# Fitting a minibinder to an arginine-rich face of a GNAT acetyltransferase

Arginine poses a double problem for a binder: its charged tip needs polar partners, while its stem and flat faces can pack against hydrocarbon. This site, on a GNAT family N-acetyltransferase from the Terrabacteria group, set several arginines among prolines, methionines and acidic residues. All structures and binding outcomes described here were predicted by computer, and none was measured.

Target sequence: MVTLRALSPDDAPALARVYSGASTRHTTGKPLTLDQAHDKIRTALARAAETPRAQWSWGILTDDELIGLIALRRRAPSMGTISYILREDSWDNGYATLAADQVVSIAFTTAGLNRLEAMHHPDNPASGRVLIKAGFTRVGTSDRHTDDGTTVPYQTYALQKP

Starting binder, 89 residues: MKFKMKHIKLEDLEWNIKYIKSQIKKLKKLKKEGKYTKEIINDVKDGVEDAREVLEAAIKKGKNSKKLEELIEKLEKLIEELEKLLKKF

Computed backbone of the complex, before any changes:
Amino acid sequence: MVTLRALSPDDAPALARVYSGASTRHTTGKPLTLDQAHDKIRTALARAAETPRAQWSWGILTDDELIGLIALRRRAPSMGTISYILREDSWDNGYATLAADQVVSIAFTTAGLNRLEAMHHPDNPASGRVLIKAGFTRVGTSDRHTDDGTTVPYQTYALQKP
Amino acid sequence: MKFKMKHIKLEDLEWNIKYIKSQIKKLKKLKKEGKYTKEIINDVKDGVEDAREVLEAAIKKGKNSKKLEELIEKLEKLIEELEKLLKKF
Repeated sequence: MVTLRALSPDDAPALARVYSGASTRHTTGKPLTLDQAHDKIRTALARAAETPRAQWSWGILTDDELIGLIALRRRAPSMGTISYILREDSWDNGYATLAADQVVSIAFTTAGLNRLEAMHHPDNPASGRVLIKAGFTRVGTSDRHTDDGTTVPYQTYALQKP
Repeated sequence: MKFKMKHIKLEDLEWNIKYIKSQIKKLKKLKKEGKYTKEIINDVKDGVEDAREVLEAAIKKGKNSKKLEELIEKLEKLIEELEKLLKKF
């Protein structure tokens, strides 16, 4: 149902649409411009070529349409974190869970990790449900300091390689 | 995204040392070339914050070995070097 692939420069308009509306609430806070989407793709491609490699980014596609972005960031030799964003009109179709399942498999095989962690804003409990369905267990909170001076207790999750 | 690691291993410090060294080289190259974006600089800043959390956790765990002490000092100096370089951007 969903496929993952590397981003290309041609994805910039679709990626800008992913970063619009409610999807930006706990990410960029505002829509990306087309130029900013191009910059995000260029950065993703450059990070993929770095040694040591610490970042993987994929477009999330359904019916050949890019509807989101999912990323894996290596934090230690055997541990990494995942994060994702979906275009608002693609929510509630199970797409995030399907994408997360694929990245979990890649992380534990190709990337050579044995532990994944993730977190979400407390006002976004749907992300917690996605993580649970992908096999993560809630392990606590991590306080994040926001630009407006508040502290937000992000919900944290972990998954060990079986 | 910031994660705190409760159990710090020597290999976590070694990986961050290698990583921070690579980011120092990257920023020096970008500064020389004069072509970089805010997103690239912010990515380096995020990596510094991650490395600082590893450093702080290692310091809090205590100096259990000479090797651990050496890695802590090396990582701290590299992080400070990279932070200083970031101020030029």

## The strands around target Arg75

The first design changed binder methionine 5 to phenylalanine and aspartate 50 to asparagine. Met5 had grazed target Ala76 and Met79, while Asp50 had formed salt bridges with target Arg73 and Arg75. With these mutations, predicted contact strengthened greatly, and both were kept. Phe5 packed against target Met79, and Asn50 hydrogen-bonded to the backbone of target Arg75. Either the ring or the new bond could have explained the gain.

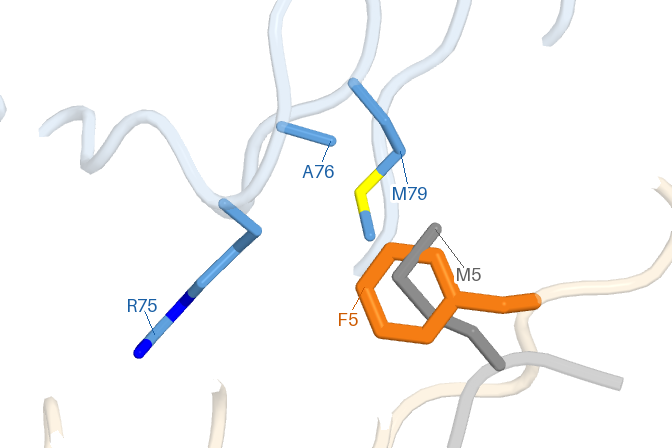
Methionine 5 to phenylalanine beside target Arg75, Ala76 and Met79, with the old side chain gray, the new one orange and the target blue. The close-ups each come from a single predicted structure, whose polar contacts are dashed; only those that persist from model to model count as bonds in the text.

The next design changed aspartate 46 to glutamate, asparagine 50 to aspartate, glutamate 53 to aspartate and leucine 71 to alanine. Asp46 had paired with target Arg73 and Arg75, Asn50 had bound the latter's backbone, and the others had lacked steady contacts. Binding was predicted to fall far below the running best. No reliable pose emerged, leaving the cause unresolved.

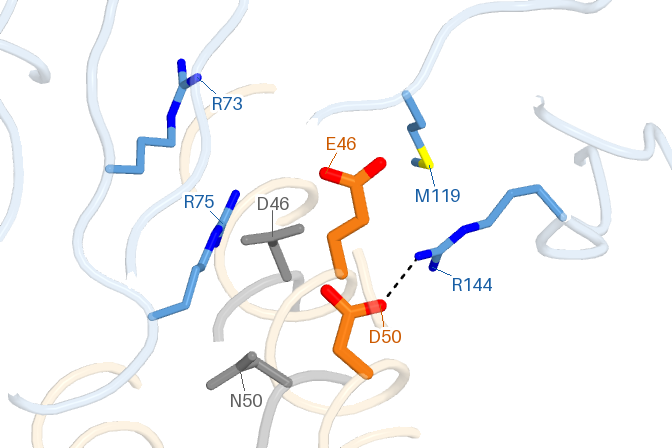
Aspartate 46 to glutamate and asparagine 50 to aspartate, with target Arg73, Arg75, Met119 and Arg144.

Another design changed phenylalanine 3 to tyrosine, lysine 4 to asparagine, asparagine 16 to glutamine and glutamate 39 to aspartate. On the target, Phe3 had packed against Thr81, Glu117 and Met119, Lys4 had brushed Glu117, Asn16 had bound the Arg75 backbone, and Glu39 had paired with Lys40. This variant was predicted to bind more tightly and became the running best. Tyr3 additionally reached target Arg75 and Met79, and Asn4 made a backbone hydrogen bond to target Glu117. Gln16 and Asp39 preserved their predecessors' polar links, so fuller coverage of the strands was a plausible explanation.

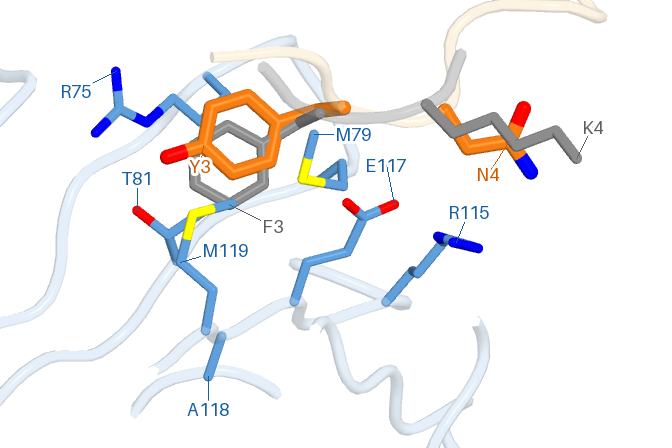
Phenylalanine 3 to tyrosine and lysine 4 to asparagine, with target Arg75, Met79, Thr81, Glu117 and Met119.

Methionine 1 to glycine was then combined with lysine 18 to alanine and lysine 61 to glutamine. Met1 had rested on target Met119 and Arg144, Lys18 on target Pro52, and Lys61 had lacked a steady partner. Predicted affinity improved over the running best, and all three were carried forward. Ala18 still touched the proline. Gly1 only skimmed target Ser142, but binder Lys2 now packed on target Met119 and Tyr3 hydrogen-bonded to target Arg75. Shedding positive charge near a basic surface may also have helped.

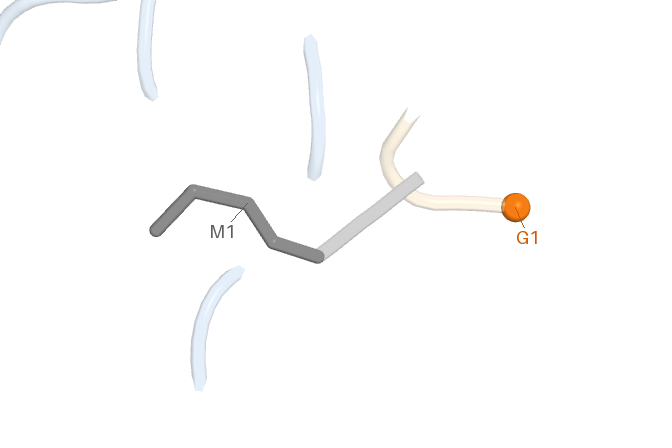
Methionine 1 to glycine, with the old binder laid onto the new pose and no target residue near enough to draw.

## The helices facing target Arg47, Pro52 and Arg73

One design changed lysine 26 to leucine and leucine 71 to alanine. Lys26 had formed a salt bridge with target Glu50, whereas Leu71 had no steady target contact. Contact was predicted to weaken. Leu26 packed on target Arg47 in a shifted pose, suggesting that the salt bridge had helped position the helix, although Ala71 might have disturbed the binder's own packing.

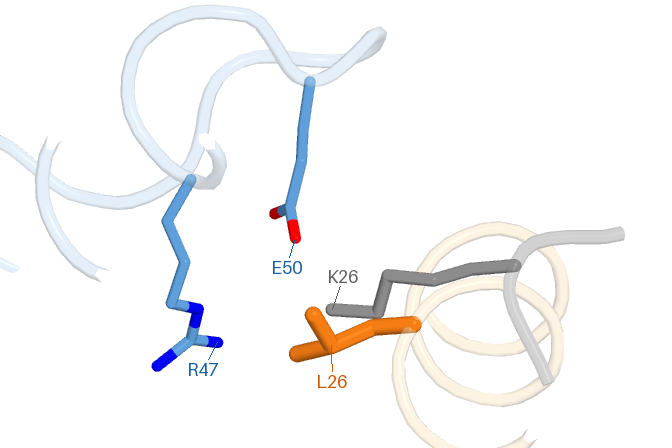
Lysine 26 to leucine, with target Arg47 and Glu50.

Aspartate 46 to asparagine and asparagine 50 to phenylalanine altered the residues that had paired with target Arg73 and Arg75 and bound the Arg75 backbone, respectively. Modelled binding dropped steeply. Asn46 offered only a hydrogen bond to target Arg75, while Phe50 packed on target Arg75 and Met79. That packing apparently could not replace the lost polar interactions, which included Tyr3's hydrogen bond.

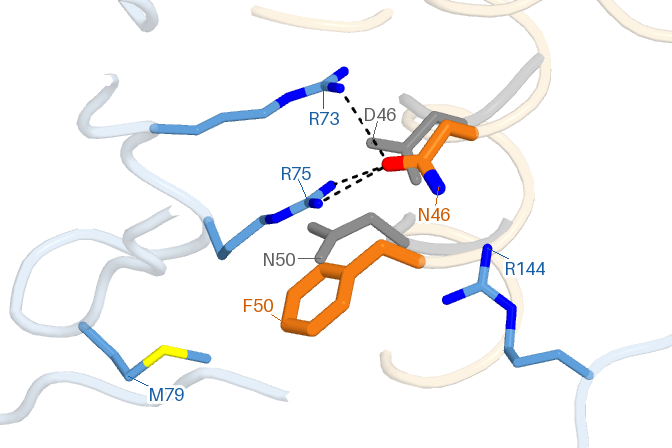
Aspartate 46 to asparagine and asparagine 50 to phenylalanine, with target Arg73, Arg75, Met79 and Arg144.

A further design changed aspartate 12 to threonine, glutamine 16 to arginine, alanine 18 to lysine and lysine 26 to histidine. On the target, these had respectively grazed Ala76 and Pro77, bound the Arg75 backbone, touched Pro52 and paired with Glu50. The variant was expected to bind far more loosely. It had no dependable pose, though repulsion between binder Arg16 and target Arg75 was one possible cause.

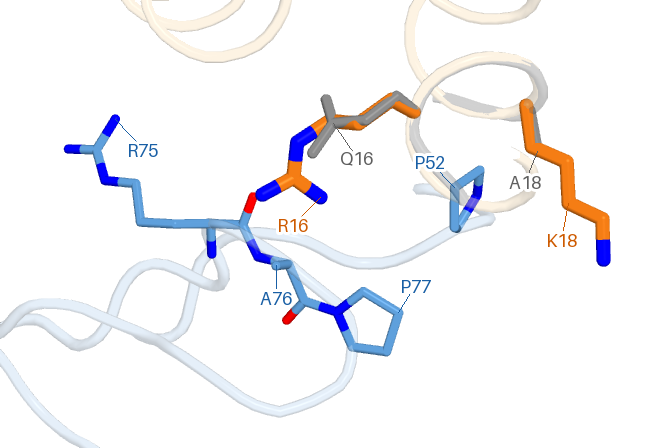
Glutamine 16 to arginine and alanine 18 to lysine, laid onto the earlier pose beside target Pro52, Arg75, Ala76 and Pro77.

Tyrosine 19 to lysine was paired with aspartate 43 to valine. Tyr19 had packed on target Pro52 and Ala54 and hydrogen-bonded to target Arg73, while Asp43 had bridged target Arg47 and Arg73. Predicted affinity was greatly diminished. Lys19 formed a salt bridge with target Glu50, and Val43 lay against target Ala46, Arg47 and Glu50. Both had abandoned target Arg73, and binder Trp15 and Ala18 lost target Pro52, probably outweighing the new contacts.

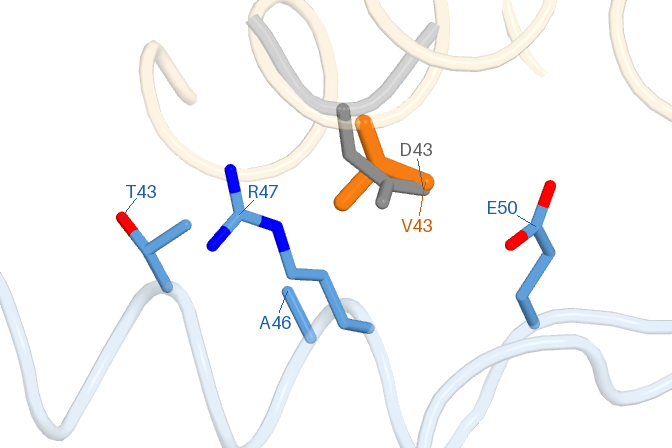
Aspartate 43 to valine, with the old binder laid onto the new pose beside target Thr43, Ala46, Arg47 and Glu50.

Those positions changed again, tyrosine 19 to aspartate and aspartate 43 to tyrosine, alongside lysine 2 to glycine and aspartate 12 to methionine. Lys2 had lain against target Met119 and Arg144, and Asp12 had skimmed target Ala76 and Pro77. Computed contact weakened severely. The model could not place the binder confidently, but losing the same ring and carboxylate may again have mattered.

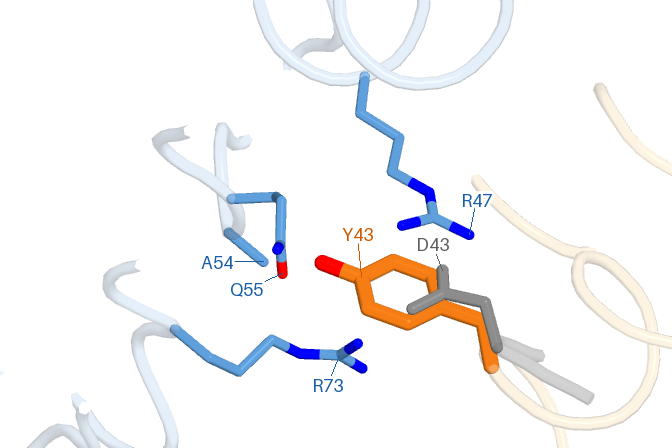
Aspartate 43 to tyrosine, laid onto the earlier pose beside target Arg47, Ala54, Gln55 and Arg73.

## The binder's N-terminal loop and neighbouring helices

Tyrosine 3 to leucine came with asparagine 4 to serine, aspartate 12 to glutamine and tyrosine 19 to lysine. On the target, Tyr3 had covered Arg75, Met79 and Thr81, Asn4 had bound Glu117, Asp12 had grazed Ala76 and Pro77, and Tyr19 had engaged Pro52, Ala54 and Arg73. Binding was predicted to decline sharply. No credible pose remained, perhaps because both tyrosines had gone at once.

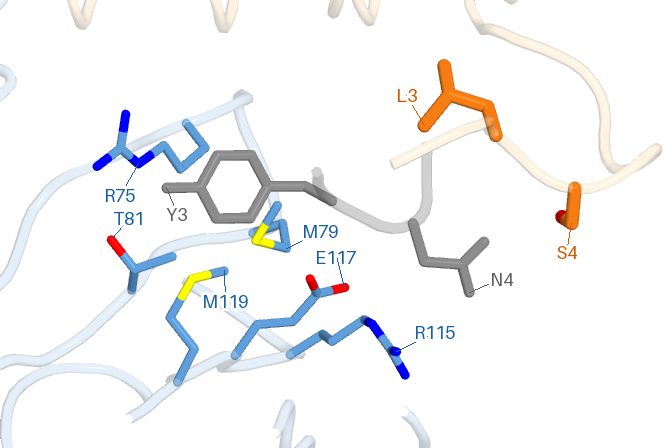
Tyrosine 3 to leucine and asparagine 4 to serine, laid onto the earlier pose beside target Arg75, Met79, Thr81 and Glu117.

Phenylalanine 5 to valine and asparagine 50 to glutamate replaced a ring packed on target Arg75 and Met79 and an amide bound to the Arg75 backbone. The modelled binder held the target far more loosely. Val5 made no steady contact, and Glu50 of the binder formed salt bridges with target Arg73 and Arg75. As in the starting design, charge pairing here seemed a poor substitute for the ring and backbone bond together.

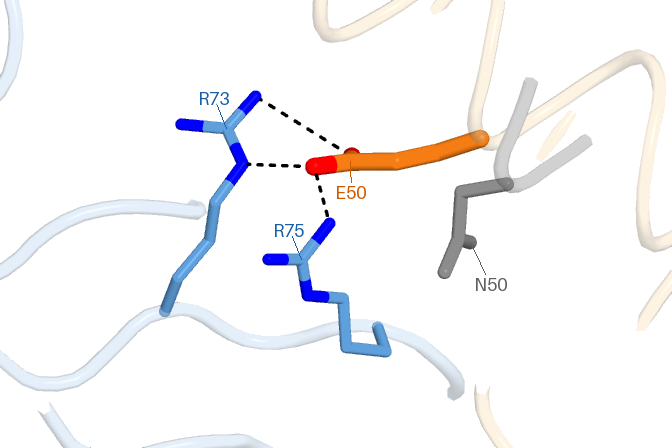
Asparagine 50 to glutamate, with target Arg73 and Arg75.

Alanine 18 to threonine and serine 22 to lysine enlarged residues that had, respectively, packed on target Pro52 and brushed target Thr51 and Pro52. Predicted affinity fell below the running best. Lys22 hydrogen-bonded to the backbone of target Thr51, but binder Trp15, Thr18 and Tyr19 all lost the proline. The added bulk may have eased the helix away from that loop.

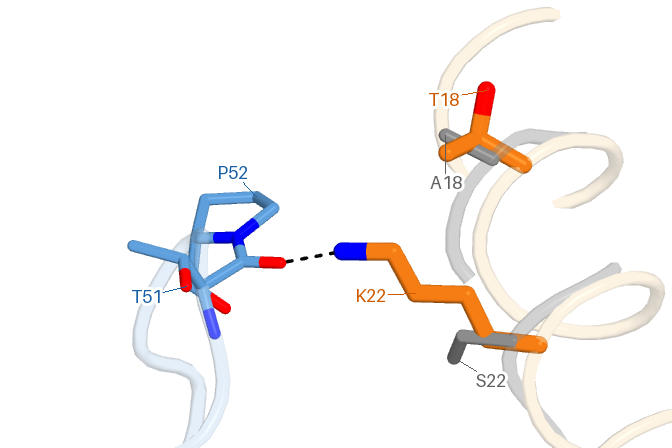
Alanine 18 to threonine and serine 22 to lysine, with target Thr51 and Pro52.

Another design combined asparagine 4 to tyrosine, alanine 18 to arginine, glycine 47 to aspartate and asparagine 50 to tryptophan. Their target partners had been Glu117, Pro52, Arg73 (faintly) and Arg75, respectively. Contact was expected to weaken greatly. Tyr4 and Trp50 both packed on target Met79, and Asp47 paired with target Arg47, Arg73 and Arg75. However, the pose shifted, Arg18 found no steady partner, and positions 3 and 50 lost their hydrogen bonds to target Arg75, suggesting that the new contacts came at the cost of fit.

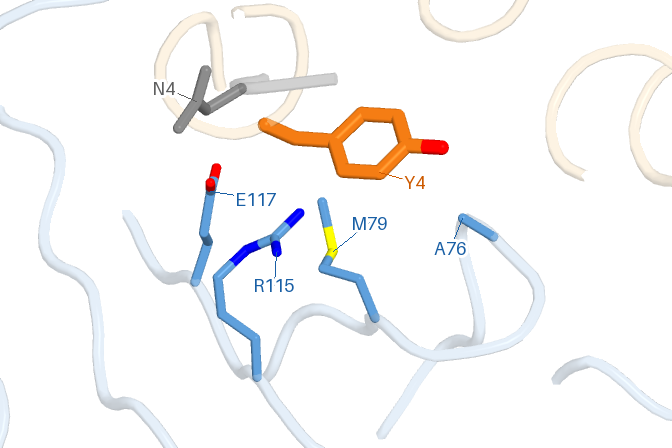
Asparagine 4 to tyrosine, with target Ala76, Met79, Arg115 and Glu117.

Lysine 2 to glutamate was tested with tyrosine 3 to tryptophan and alanine 18 to serine. Lys2 had touched target Met119 and the like-charged Arg144, Tyr3 had packed on and hydrogen-bonded to target Arg75, and Ala18 had met target Pro52. Predicted binding went down. Glu2 formed a salt bridge with target Arg144, but Trp3 packed broadly without the hydrogen bond, and Ser18 scarcely reached the proline. Either loss might have outweighed the charge pairing.

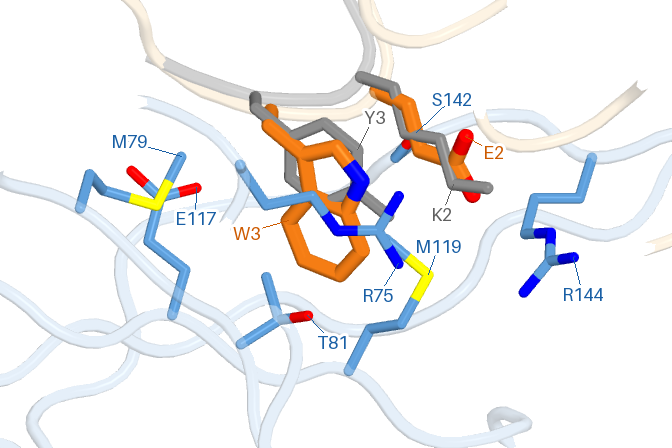
Lysine 2 to glutamate and tyrosine 3 to tryptophan, with target Arg75, Met79, Thr81, Glu117, Met119 and Arg144.

Lysine 2 to arginine accompanied glutamine 23 to asparagine and asparagine 50 to lysine. On the target, the old residues had respectively touched Met119 and Arg144, hydrogen-bonded to Glu50, and bound the Arg75 backbone. The variant was predicted to bind much more loosely. Arg2 and Asn23 lacked steady contacts, while Lys50 paired with target Glu117 in a shifted pose. Tyr3 came away from target Arg75 and Met79, possibly displaced by the lysine.

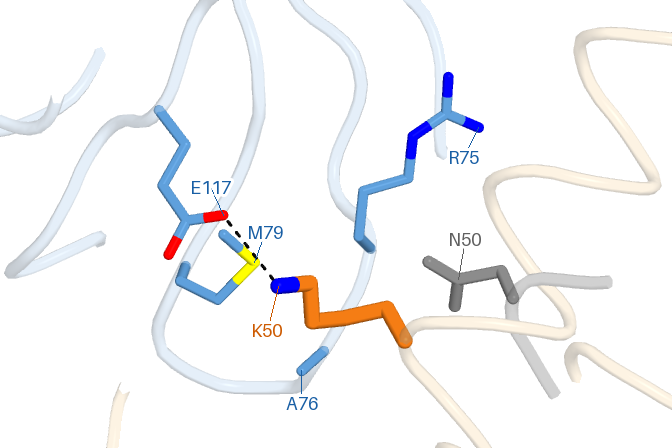
Asparagine 50 to lysine, with target Arg75, Ala76, Met79 and Glu117.

## What the predictions favored at this interface

The fourth design remained the best overall, with a confidently modelled interface and far stronger predicted binding than the starting binder.

Final binder: GKYNFKHIKLEDLEWQIAYIKSQIKKLKKLKKEGKYTKDIINDVKDGVENAREVLEAAIKQGKNSKKLEELIEKLEKLIEELEKLLKKF

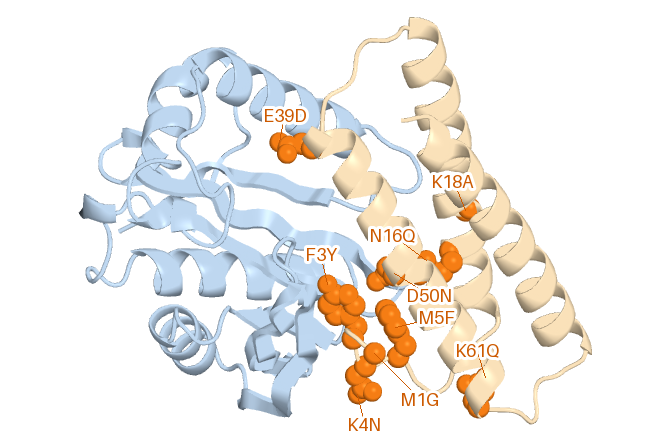
The final complex, with the target pale blue, the binder pale orange and side chains that differ from the start as orange spheres.

Because mutations always came in groups, each positional preference remained an inference. The predictions favored surrounding target Arg75 with aromatic and neutral polar groups: binder Tyr3 and Phe5 against its side chain and target Met79, and the amides of Gln16 and Asn50 on its backbone. They favored binder Asp43 and Asp46 opposite target Arg47, Arg73 and Arg75, and binder Lys26 and Gln23 opposite target Glu50. Around target Pro52, they favored the rings of binder Trp15 (never varied) and Tyr19, with small residues at 18 and 22.

The changes to avoid, by these predictions, were charged or aromatic residues at binder position 50, added bulk facing target Pro52, and removal of the interface rings or the carboxylates at 43 and 46. New salt bridges repeatedly failed to improve predicted binding when existing packing and hydrogen bonds were lost with them.